The site on this target, a DUF5063 domain-containing protein from an unclassified Hymenobacter, poses a problem of mixed chemistry. Aromatic and greasy side chains lie among acidic and polar ones, across both loops and helices. Covering the first kind shelters them from water, but covering the second can strip away water they need. How should a 73-residue minibinder deal with both?

The target sequence is: MKYVPLVEMLGSESFQRFTTLSRHYCLLIESKEPVVPEAFLKQMQQVLLDLYSAALKLEWIDLQTNVEPEVPKTNLPLILRVIEGKLAAYRYYWSVFDPVSMDDIEPSCGDLHDDLGDIYKELKYSLLVFDLQTADSQENAAWQFKNDFVSHWSDHCINALRALHFFIQKVEN

The starting binder is: SESRAEELLNDLMDNLEEYDDEDFDEFLDEMMELIEDPEKKEEIKKLLTPLMKQEIIKKFPGNAKYYKFQRQL

This is the structural model for those sequences.
């Protein structure tokens, strides 16, 4: 596994683009400005595509800090209600649990609101840690951005993008 | 007394250099069974620190079953 120096990562265009897109995503979710659900579908499609692309360029740093920063937790039920208000009925979709297991043939119900909320929760946490602006908090956040993408929200992002694609296609046709 | 999750994590971390891929797969099978219980899942989230996660990733880089386990936490 390849590791990059923290200073190199923090100063890189790819990392700065990732954090910029992460802030943009979180602000779109948080916004109280009225938006038509169909317009929000397209906003989410574009920002998640850009965010996923930027996240693929994240690299591992060799985590040295044992500091566990204390930042506000996301009120996930509240965020899910905000997302519901933006997307209305654009929510449930069919998937399978393990899409590369050919034995996995039972449909399962995916939830676009949950996907968006889970992505928000993990990005927001790491942005808040990063914005504490200490060396330890920035190291922790840089590591956490990569780990959370690889281990968790990358799946939510891809599932959300698939659902968004079909919802948008249905609306436009 | 230690919970089963704590026993498994401590054994892994204390003996990480001796674990081979088969040992790690057995560890993951048991952990994945434990997370079916929401209480044990929350316990594991608290016990499995970022530094421990990094040590696991260093020993077993690119282990697909480990990343699948993390996704289900």
């Amino acid at each position: 596994m390849k590791y990059v120096p923290l200073v190199e990562m923090l100063g890189s265009e790819s990392f700065q683009r990732f954090t910029t897109l992460s802030r943009h995503y979180c602000l779109l979710i948080e916004s109280k400005e009225p938006v038509v659900p169909e317009a929000f579908l397209k906003q989410m499609q574009q920002v998640l595509l850009d965010l996923y692309s930027a996240a693929l360029k994240l690299e591992w740093i060799d985590l040295q800090t044992n500091v566990e920063p204390e930042v506000p937790k996301t009120n996930l039920p509240l965020i899910l209600r905000v997302i519901e208000g933006k997307l209305a009925a654009y929510r449930y979709y069919w998937s399978v649990f393990d899409p590369v297991s050919m034995d996995d043939i039972e449909p399962s119900c995916g939830d676009l609101h949950d996907d968006l909320g889970d992505i928000y929760k993990e990005l927001k946490y790491s942005l808040l840690v990063f914005d504490l602006q200490t060396a330890d908090s920035q190291e922790n956040a840089a590591w956490q951005f990569k780990n959370d993408f690889v281990s968790h929200w990358s799946d939510h992002c891809i599932n959300a993008l698939r659902a968004l694609h079909f919802f948008i296609q249905k609306v436009e046709n | 007394s230690e919970s089963r999750a704590e026993e498994l994590l401590n054994d892994l971390m204390d003996n990480l250099e001796e674990y081979d891929d088969e040992d790690f797969d057995e560890f993951l099978d048991e952990m994945m069974e434990l997370i079916e219980d929401p209480e044990k899942k929350e316990e594991i989230k608290k016990l499995l620190t970022p530094l421990m996660k990094q040590e696991i990733i260093k020993k077993f880089p690119g282990n697909a079953k480990y990343y699948k386990f993390q996704r289900q936490l």

All structures and binding effects here are computed, and none is measured. The binder meets the target mainly through its fourth and fifth helices. Each step mutates the binder and is compared with the best design so far.

## Step 1: positions 58 and 67

How would you describe the impact of leucine in place of Lys58, with phenylalanine in place of Tyr67? Strongly negative, the prediction says, so the starting design stays.

On the fourth helix, Lys58 forms a salt bridge with the target's Asp62 and rests against its Tyr3. On the fifth, Tyr67 lies against target Val150 and Ser151. The mutations remove a charge and a hydroxyl, and the variant cannot be placed with confidence. Either loss could be responsible.

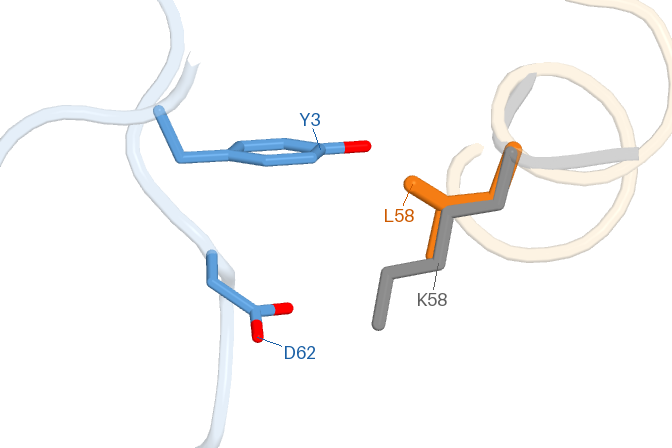
Leucine in place of Lys58, laid onto the earlier design's pose near target Tyr3 and Asp62, with the old side chain gray, the new one orange and target residues blue. Each close-up shows one of several predicted models, with close polar atoms joined by dashes; the description keeps to bonds found in a majority of the models.

## Step 2: positions 51 and 71

Can a variant with asparagine in place of Leu51 and lysine in place of Arg71 out-bind the starting design? Yes, it is predicted to, and both mutations carry forward.

Leu51, on the fourth helix, leans on the target's loop at Leu63 and Asn66. Asparagine still touches Asn66 and adds a hydrogen bond to the backbone of target Thr65, which may suit an exposed loop. On the fifth helix, Lys71 keeps arginine's salt bridge to target Asp155, though a backbone hydrogen bond to Ser151 goes. The credit cannot be divided between the two.

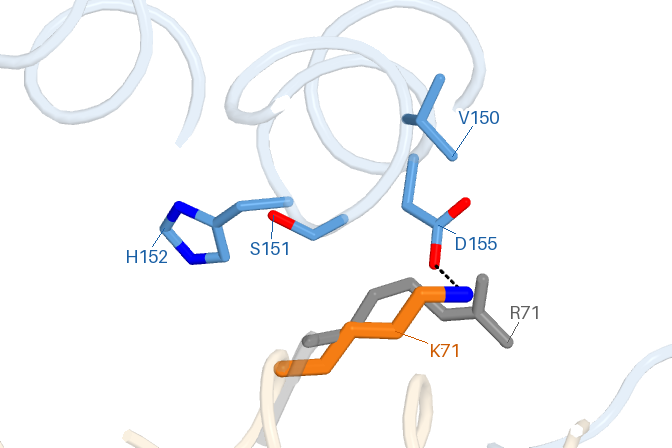
Lysine in place of Arg71, with target Ser151, His152 and Asp155.

## Step 3: positions 55 and 70

True or false: glutamine in place of Glu55 and methionine in place of Gln70 would cost the binder some binding. False; it gains predicted binding, and both mutations are kept.

Position 55, on the fourth helix, has no lasting target contact either way, though shedding a negative charge might help near an acidic surface. On the fifth helix, Gln70 touches target Ser151, whereas Met70 hydrogen-bonds through its backbone to target His152. The binder's Asn51 also now hydrogen-bonds to target Asn66. These small shifts offer no clear cause.

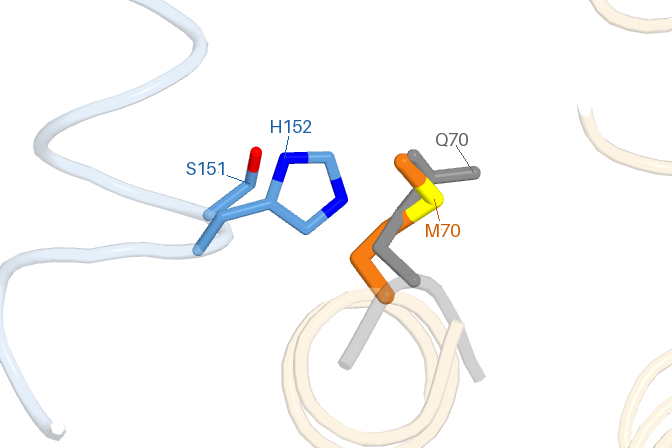
Methionine in place of Gln70, with target Ser151 and His152.

## Step 4: positions 53 and 71

Should I worry that arginine in place of Lys53 and methionine in place of Lys71 might wreck binding? Yes, binding is predicted to worsen sharply, and the pair is dropped.

On the fourth helix, Arg53 lies against target Trp143 just as lysine does. Met71 touches target Asp155 and regains the backbone hydrogen bond to Ser151, but cannot form a salt bridge. An acid left without its positive partner is the likelier explanation, though arginine may contribute.

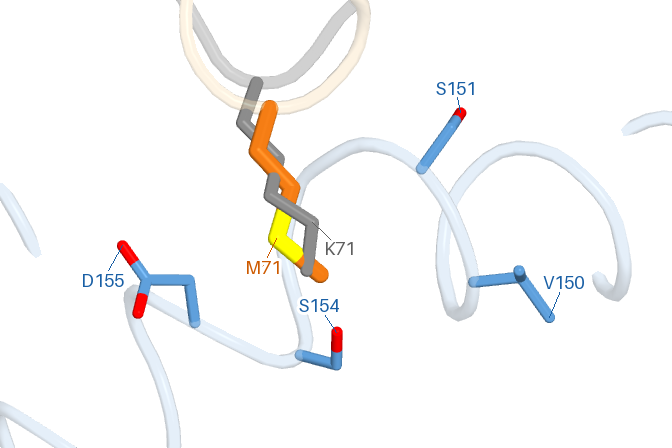
Methionine in place of Lys71, with target Ser151 and Asp155.

## Step 5: positions 49 and 67

Does asparagine in place of Thr49, with phenylalanine in place of Tyr67, help, hurt or do nothing? It hurts predicted binding badly, and neither is kept.

Thr49, in a binder loop, touches target Glu68, while Tyr67 covers target Val150 and Ser151. The variant has no reliable pose. Phenylalanine at 67 has now appeared in two large losses, hinting that the hydroxyl matters, but each time another mutation accompanies it.

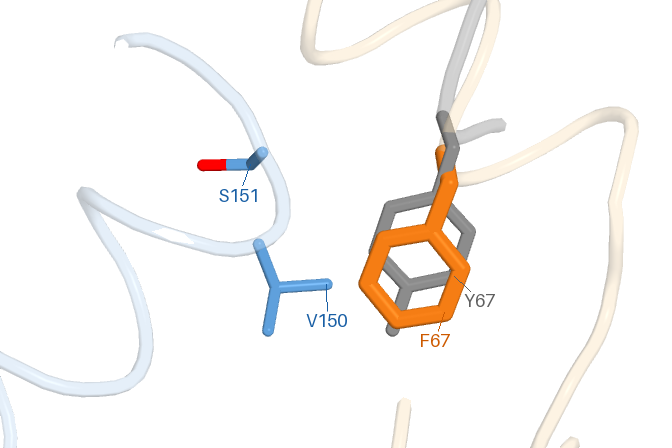
Phenylalanine in place of Tyr67, with target Val150 and Ser151.

## Step 6: positions 54 and 71

If the best design so far acquired methionine in place of Gln54 and glutamate in place of Lys71, which way would binding move? Far downward, by prediction, so the design stays unchanged.

Gln54, on the fourth helix, hydrogen-bonds to the target's Asp62, Trp143 and Leu63 backbone. Methionine's side chain cannot donate a hydrogen bond, and glutamate at 71 would set a negative charge against target Asp155. Either could explain why no convincing complex emerges.

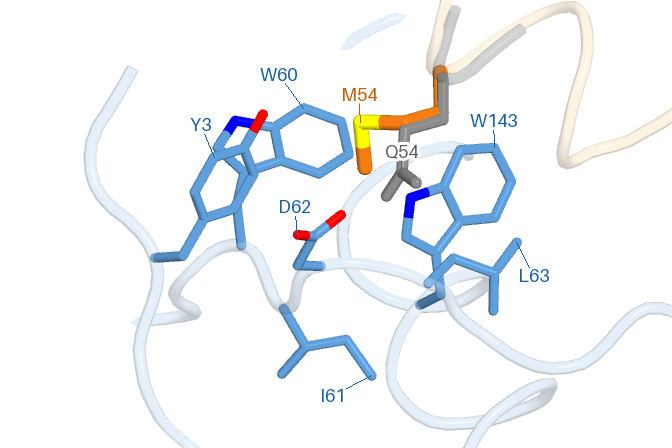
Methionine in place of Gln54, with target Asp62, Leu63 and Trp143.

## Step 7: positions 49 and 54

What is the impact of histidine in place of Thr49 and glutamate in place of Gln54? Most likely very negative for predicted binding, and both are discarded.

Histidine puts a ring where threonine touches target Glu68. Glutamate has nearly glutamine's shape, but swaps a hydrogen-bond donor for a negative charge beside target Asp62. Repulsion is plausible, although the modelled placement is too uncertain to confirm it.

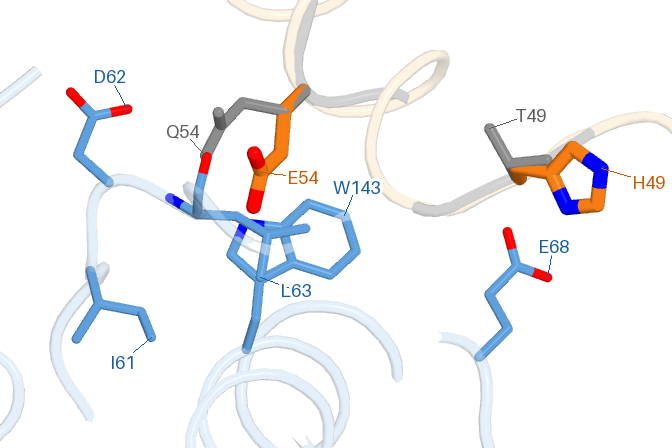
Glutamate in place of Gln54 and histidine in place of Thr49, laid onto the earlier design's pose near target Asp62, Glu68 and Trp143.

## Step 8: positions 51 and 58

Can glutamine in place of Asn51 and isoleucine in place of Lys58 beat the best design so far? No, the variant falls far short in the prediction and is set aside.

Asn51 hydrogen-bonds to the target's Thr65 backbone and Asn66, and a longer amide may fit less well. Isoleucine, like leucine earlier, cannot pair with target Asp62. With no dependable pose to inspect, the lost charge remains only a suspect.

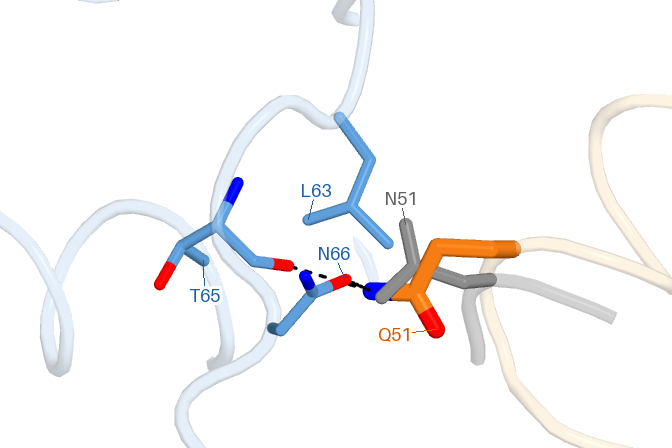
Glutamine in place of Asn51, with target Leu63, Thr65 and Asn66.

## Step 9: positions 51 and 53

True or false: alanine in place of Asn51 and leucine in place of Lys53 would weaken binding. False; predicted binding is about the same, and the best design so far stays.

Ala51 gives up asparagine's hydrogen bonds and only grazes target Leu63 and Asn66. Leu53 takes over lysine's contact with target Trp143. Apparently neither those bonds nor a charge at 53 is essential, although a gain at one position could mask a loss at the other.

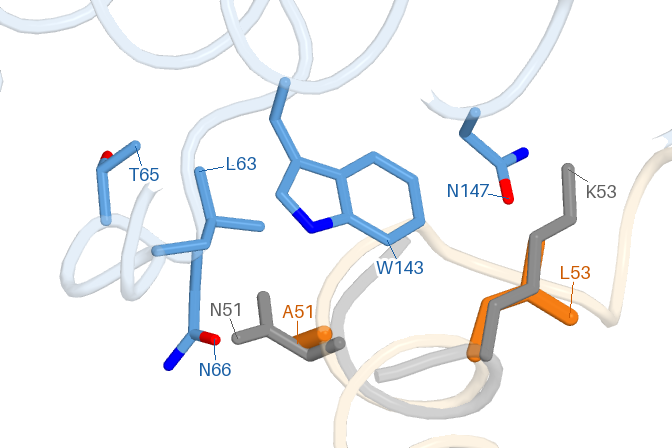
Alanine in place of Asn51 and leucine in place of Lys53, with target Leu63, Asn66 and Trp143.

## Step 10: positions 53 and 54

Is there reason to fear glutamine in place of Lys53 and tryptophan in place of Gln54? No, they are predicted to enhance binding greatly, and both carry forward.

Gln53 stays against target Trp143 and adds a hydrogen bond to Asn147. Trp54 retains the old contacts with target Asp62, Leu63 and Trp143 while spreading onto Met1, Tyr3, Trp60 and Ile61. It loses glutamine's hydrogen bonds to Trp143 and the Leu63 backbone, but keeps the bond to Asp62.

Tryptophan offers a broad nonpolar face and a ring NH, so it can plausibly cover the greasy patch while satisfying the acid within it. Gln53 may share in the gain.

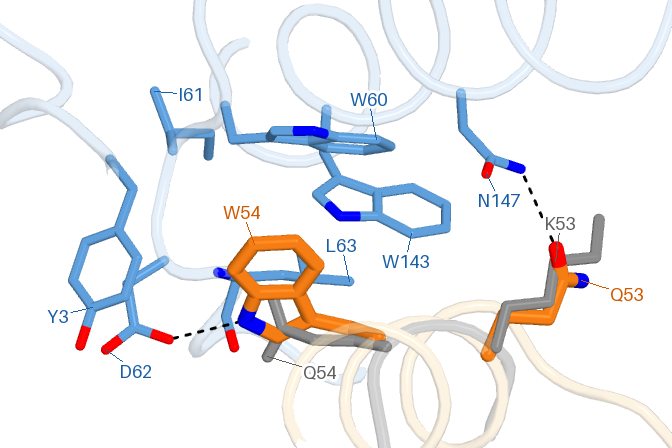
Tryptophan in place of Gln54 and glutamine in place of Lys53, with target Tyr3, Trp60, Asp62, Trp143 and Asn147.

## Step 11: positions 67 and 70

How does tryptophan in place of Tyr67, with glutamate in place of Met70, rate? It hurts in the prediction, and the pair is left behind.

Trp67 keeps tyrosine's contacts with target Val150 and Ser151 and also reaches Trp60. Met70 by now only brushes target Ser151 and His152, and glutamate just brushes Ser151. The contacts do not explain the loss, though added negative charge near target Asp155 might.

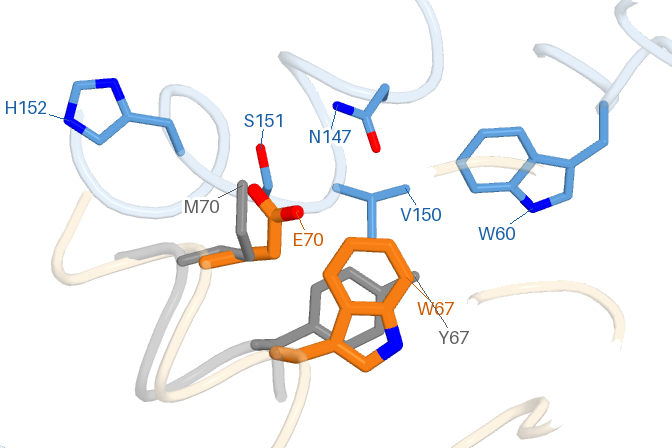
Tryptophan in place of Tyr67 and glutamate in place of Met70, with target Trp60, Val150, Ser151 and His152.

## Step 12: positions 58 and 70

Suppose the design takes arginine in place of Lys58 and leucine in place of Met70: where does binding go? Downward, the model suggests, so neither is adopted.

Arg58 preserves the salt bridge to target Asp62, and Leu70 settles against target Ser151, which methionine hardly touches. Nothing in these contacts accounts for the decline.

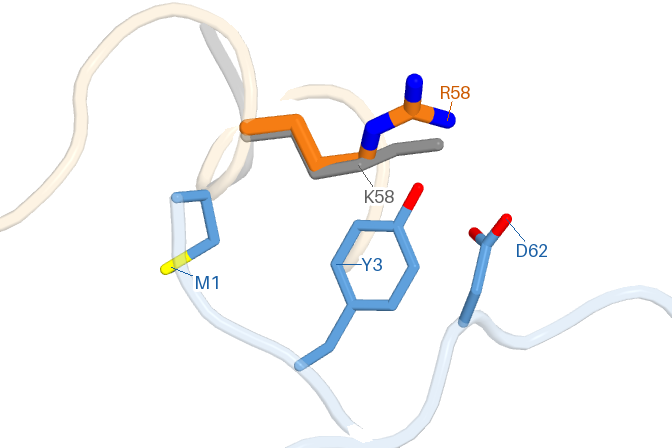
Arginine in place of Lys58, with target Met1, Tyr3 and Asp62.

## Step 13: positions 53 and 71

How would histidine in place of Gln53 and tyrosine in place of Lys71 affect binding? The predicted effect is strongly negative, and both are dropped.

His53 still meets target Trp143 but loses the hydrogen bond to Asn147. Tyr71 lies against target His152 and Asp155 without a salt bridge. The added ring contact seems a poor exchange for these polar links.

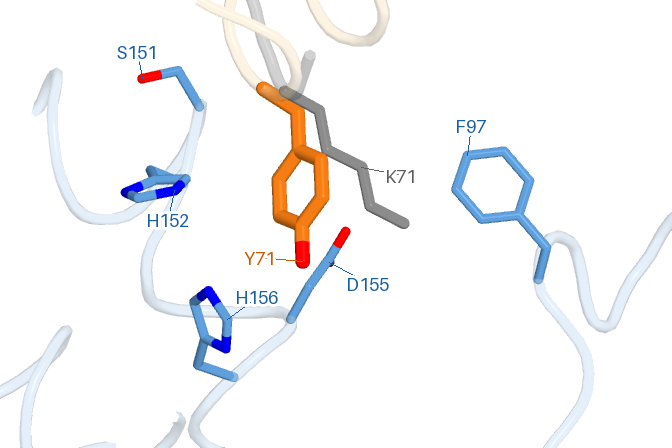
Tyrosine in place of Lys71, with target His152 and Asp155.

## Step 14: positions 50 and 71

Could leucine in place of Pro50 and glutamine in place of Lys71 outdo the best design so far? No, predicted binding falls well short, and the design is unchanged.

Pro50, early in the fourth helix, touches target Glu68 and Trp143. Leucine keeps both, reaches Gln144 and adds a backbone hydrogen bond to Glu68, but the binder's Gln53 slips off Trp143 and Trp54 off Ile61. Gln71 touches target His152 and offers Asp155 only a neutral hydrogen bond. Disturbed packing, lost charge or both may be at work.

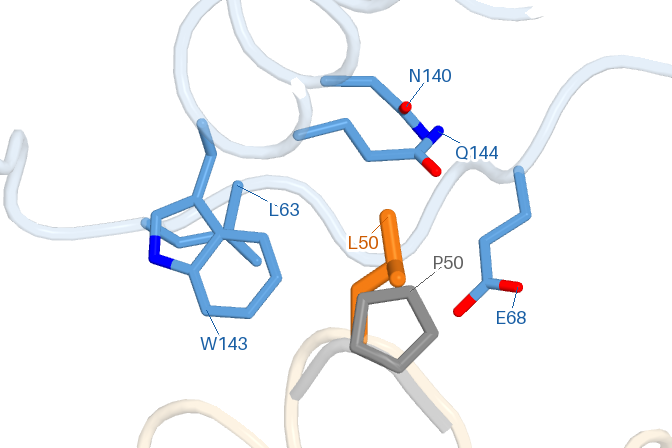
Leucine in place of Pro50, with target Glu68, Trp143 and Gln144.

## Step 15: positions 51 and 54

True or false: glutamine in place of Asn51 and tyrosine in place of Trp54 would cost binding. True, much of the predicted binding is lost, and neither is kept.

Gln51 hydrogen-bonds to the target backbone at Leu63 as well as Thr65. Tyr54 hydrogen-bonds to target Tyr3 and Asp62, but no longer covers Met1, Trp60 or Ile61, and the binder's Lys58 loses its salt bridge. Extra hydrogen bonds apparently fail to make up for these losses.

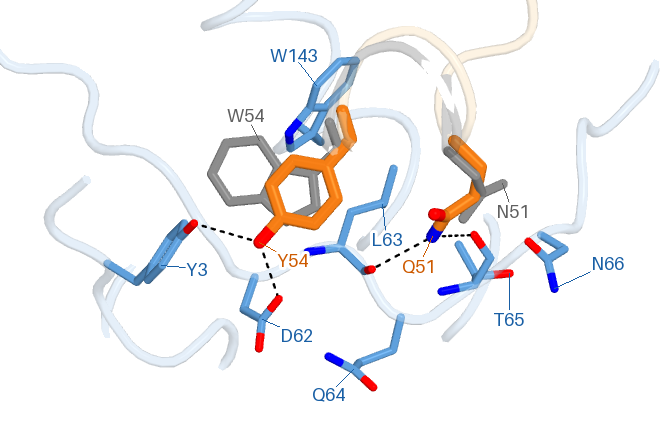
Tyrosine in place of Trp54 and glutamine in place of Asn51, with target Tyr3, Asp62, Leu63 and Thr65.

## Step 16: positions 67 and 71

Should histidine in place of Tyr67 and tyrosine in place of Lys71 worry me? Yes, binding is expected to worsen, and the pair is discarded.

His67 trades tyrosine's packing on target Val150 for hydrogen bonds to that residue's backbone and to Asp155. Tyr71 touches target His152, Asp155 and His156, again without a salt bridge. The loss is milder than in step 13, perhaps because His67 partly satisfies the acid or because Gln53 remains.

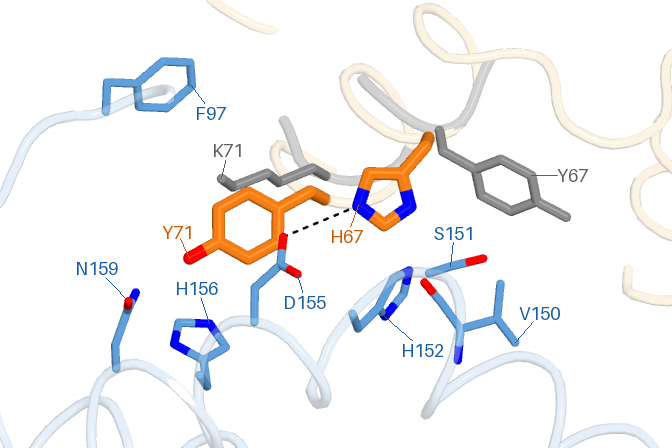
Tyrosine in place of Lys71 and histidine in place of Tyr67, with target Val150, His152, Asp155 and His156.

## Step 17: positions 50 and 54

Would tryptophan in place of Pro50 and valine in place of Trp54 help, hurt or be neutral? They hurt predicted binding severely, and neither is adopted.

Tryptophan at 50 brings bulk where proline fits against target Glu68 and Trp143. Valine at 54 is probably too small to span the greasy patch, and its side chain cannot hydrogen-bond to target Asp62. The variant finds no trustworthy pose.

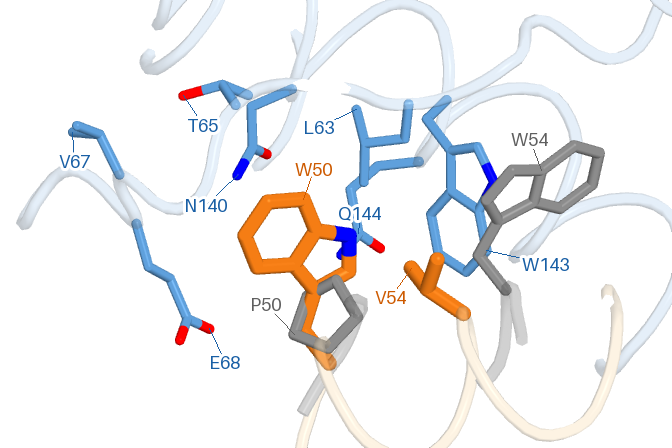
Tryptophan in place of Pro50 and valine in place of Trp54, with target Leu63, Glu68 and Trp143.

## What the target wants

The best design overall comes from step 10 and carries Asn51, Gln53, Trp54, Gln55, Met70 and Lys71. It has a confidently modelled interface and is predicted to bind far better than the start.

Its sequence is: SESRAEELLNDLMDNLEEYDDEDFDEFLDEMMELIEDPEKKEEIKKLLTPNMQWQIIKKFPGNAKYYKFMKQL

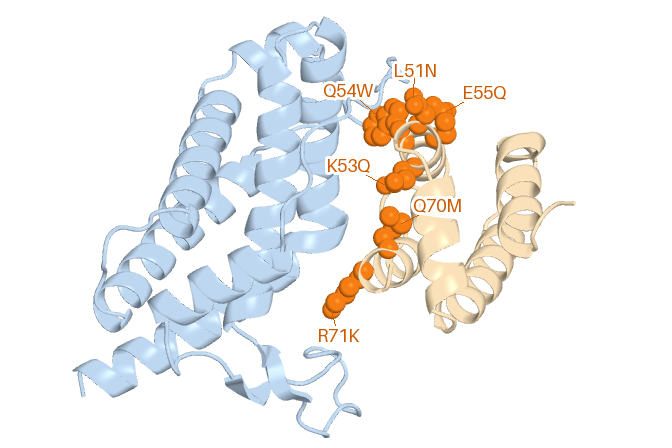
The whole final complex, with the target pale blue, the binder pale orange and side chains that differ from the start as orange spheres.

Since every step changes two residues, preferences at single positions are inferences. The predictions favor tryptophan at binder position 54, covering the target's patch around Trp60, Leu63 and Trp143 while hydrogen-bonding to Asp62. Around it, they favor compact Pro50 and Gln53 against target Trp143, with Gln53 also reaching Asn147. The binder's Ile57 and Pro61 add nonpolar cover at target Met1, though neither is varied.

They also favor positive partners for the target's acids, Lys58 for Asp62 and Lys71 for Asp155, along with Tyr67 over target Val150 and Ser151. Position 51 appears to accept asparagine or alanine, while Gln55 and Met70 have no clear role in the final interface.

The predictions argue against removing either positive charge, placing glutamate near the target's acids, enlarging Pro50 or shrinking Trp54. Extra contacts alone do not seem to be enough: the favored side chains cover nonpolar surface while leaving the nearby acids well partnered.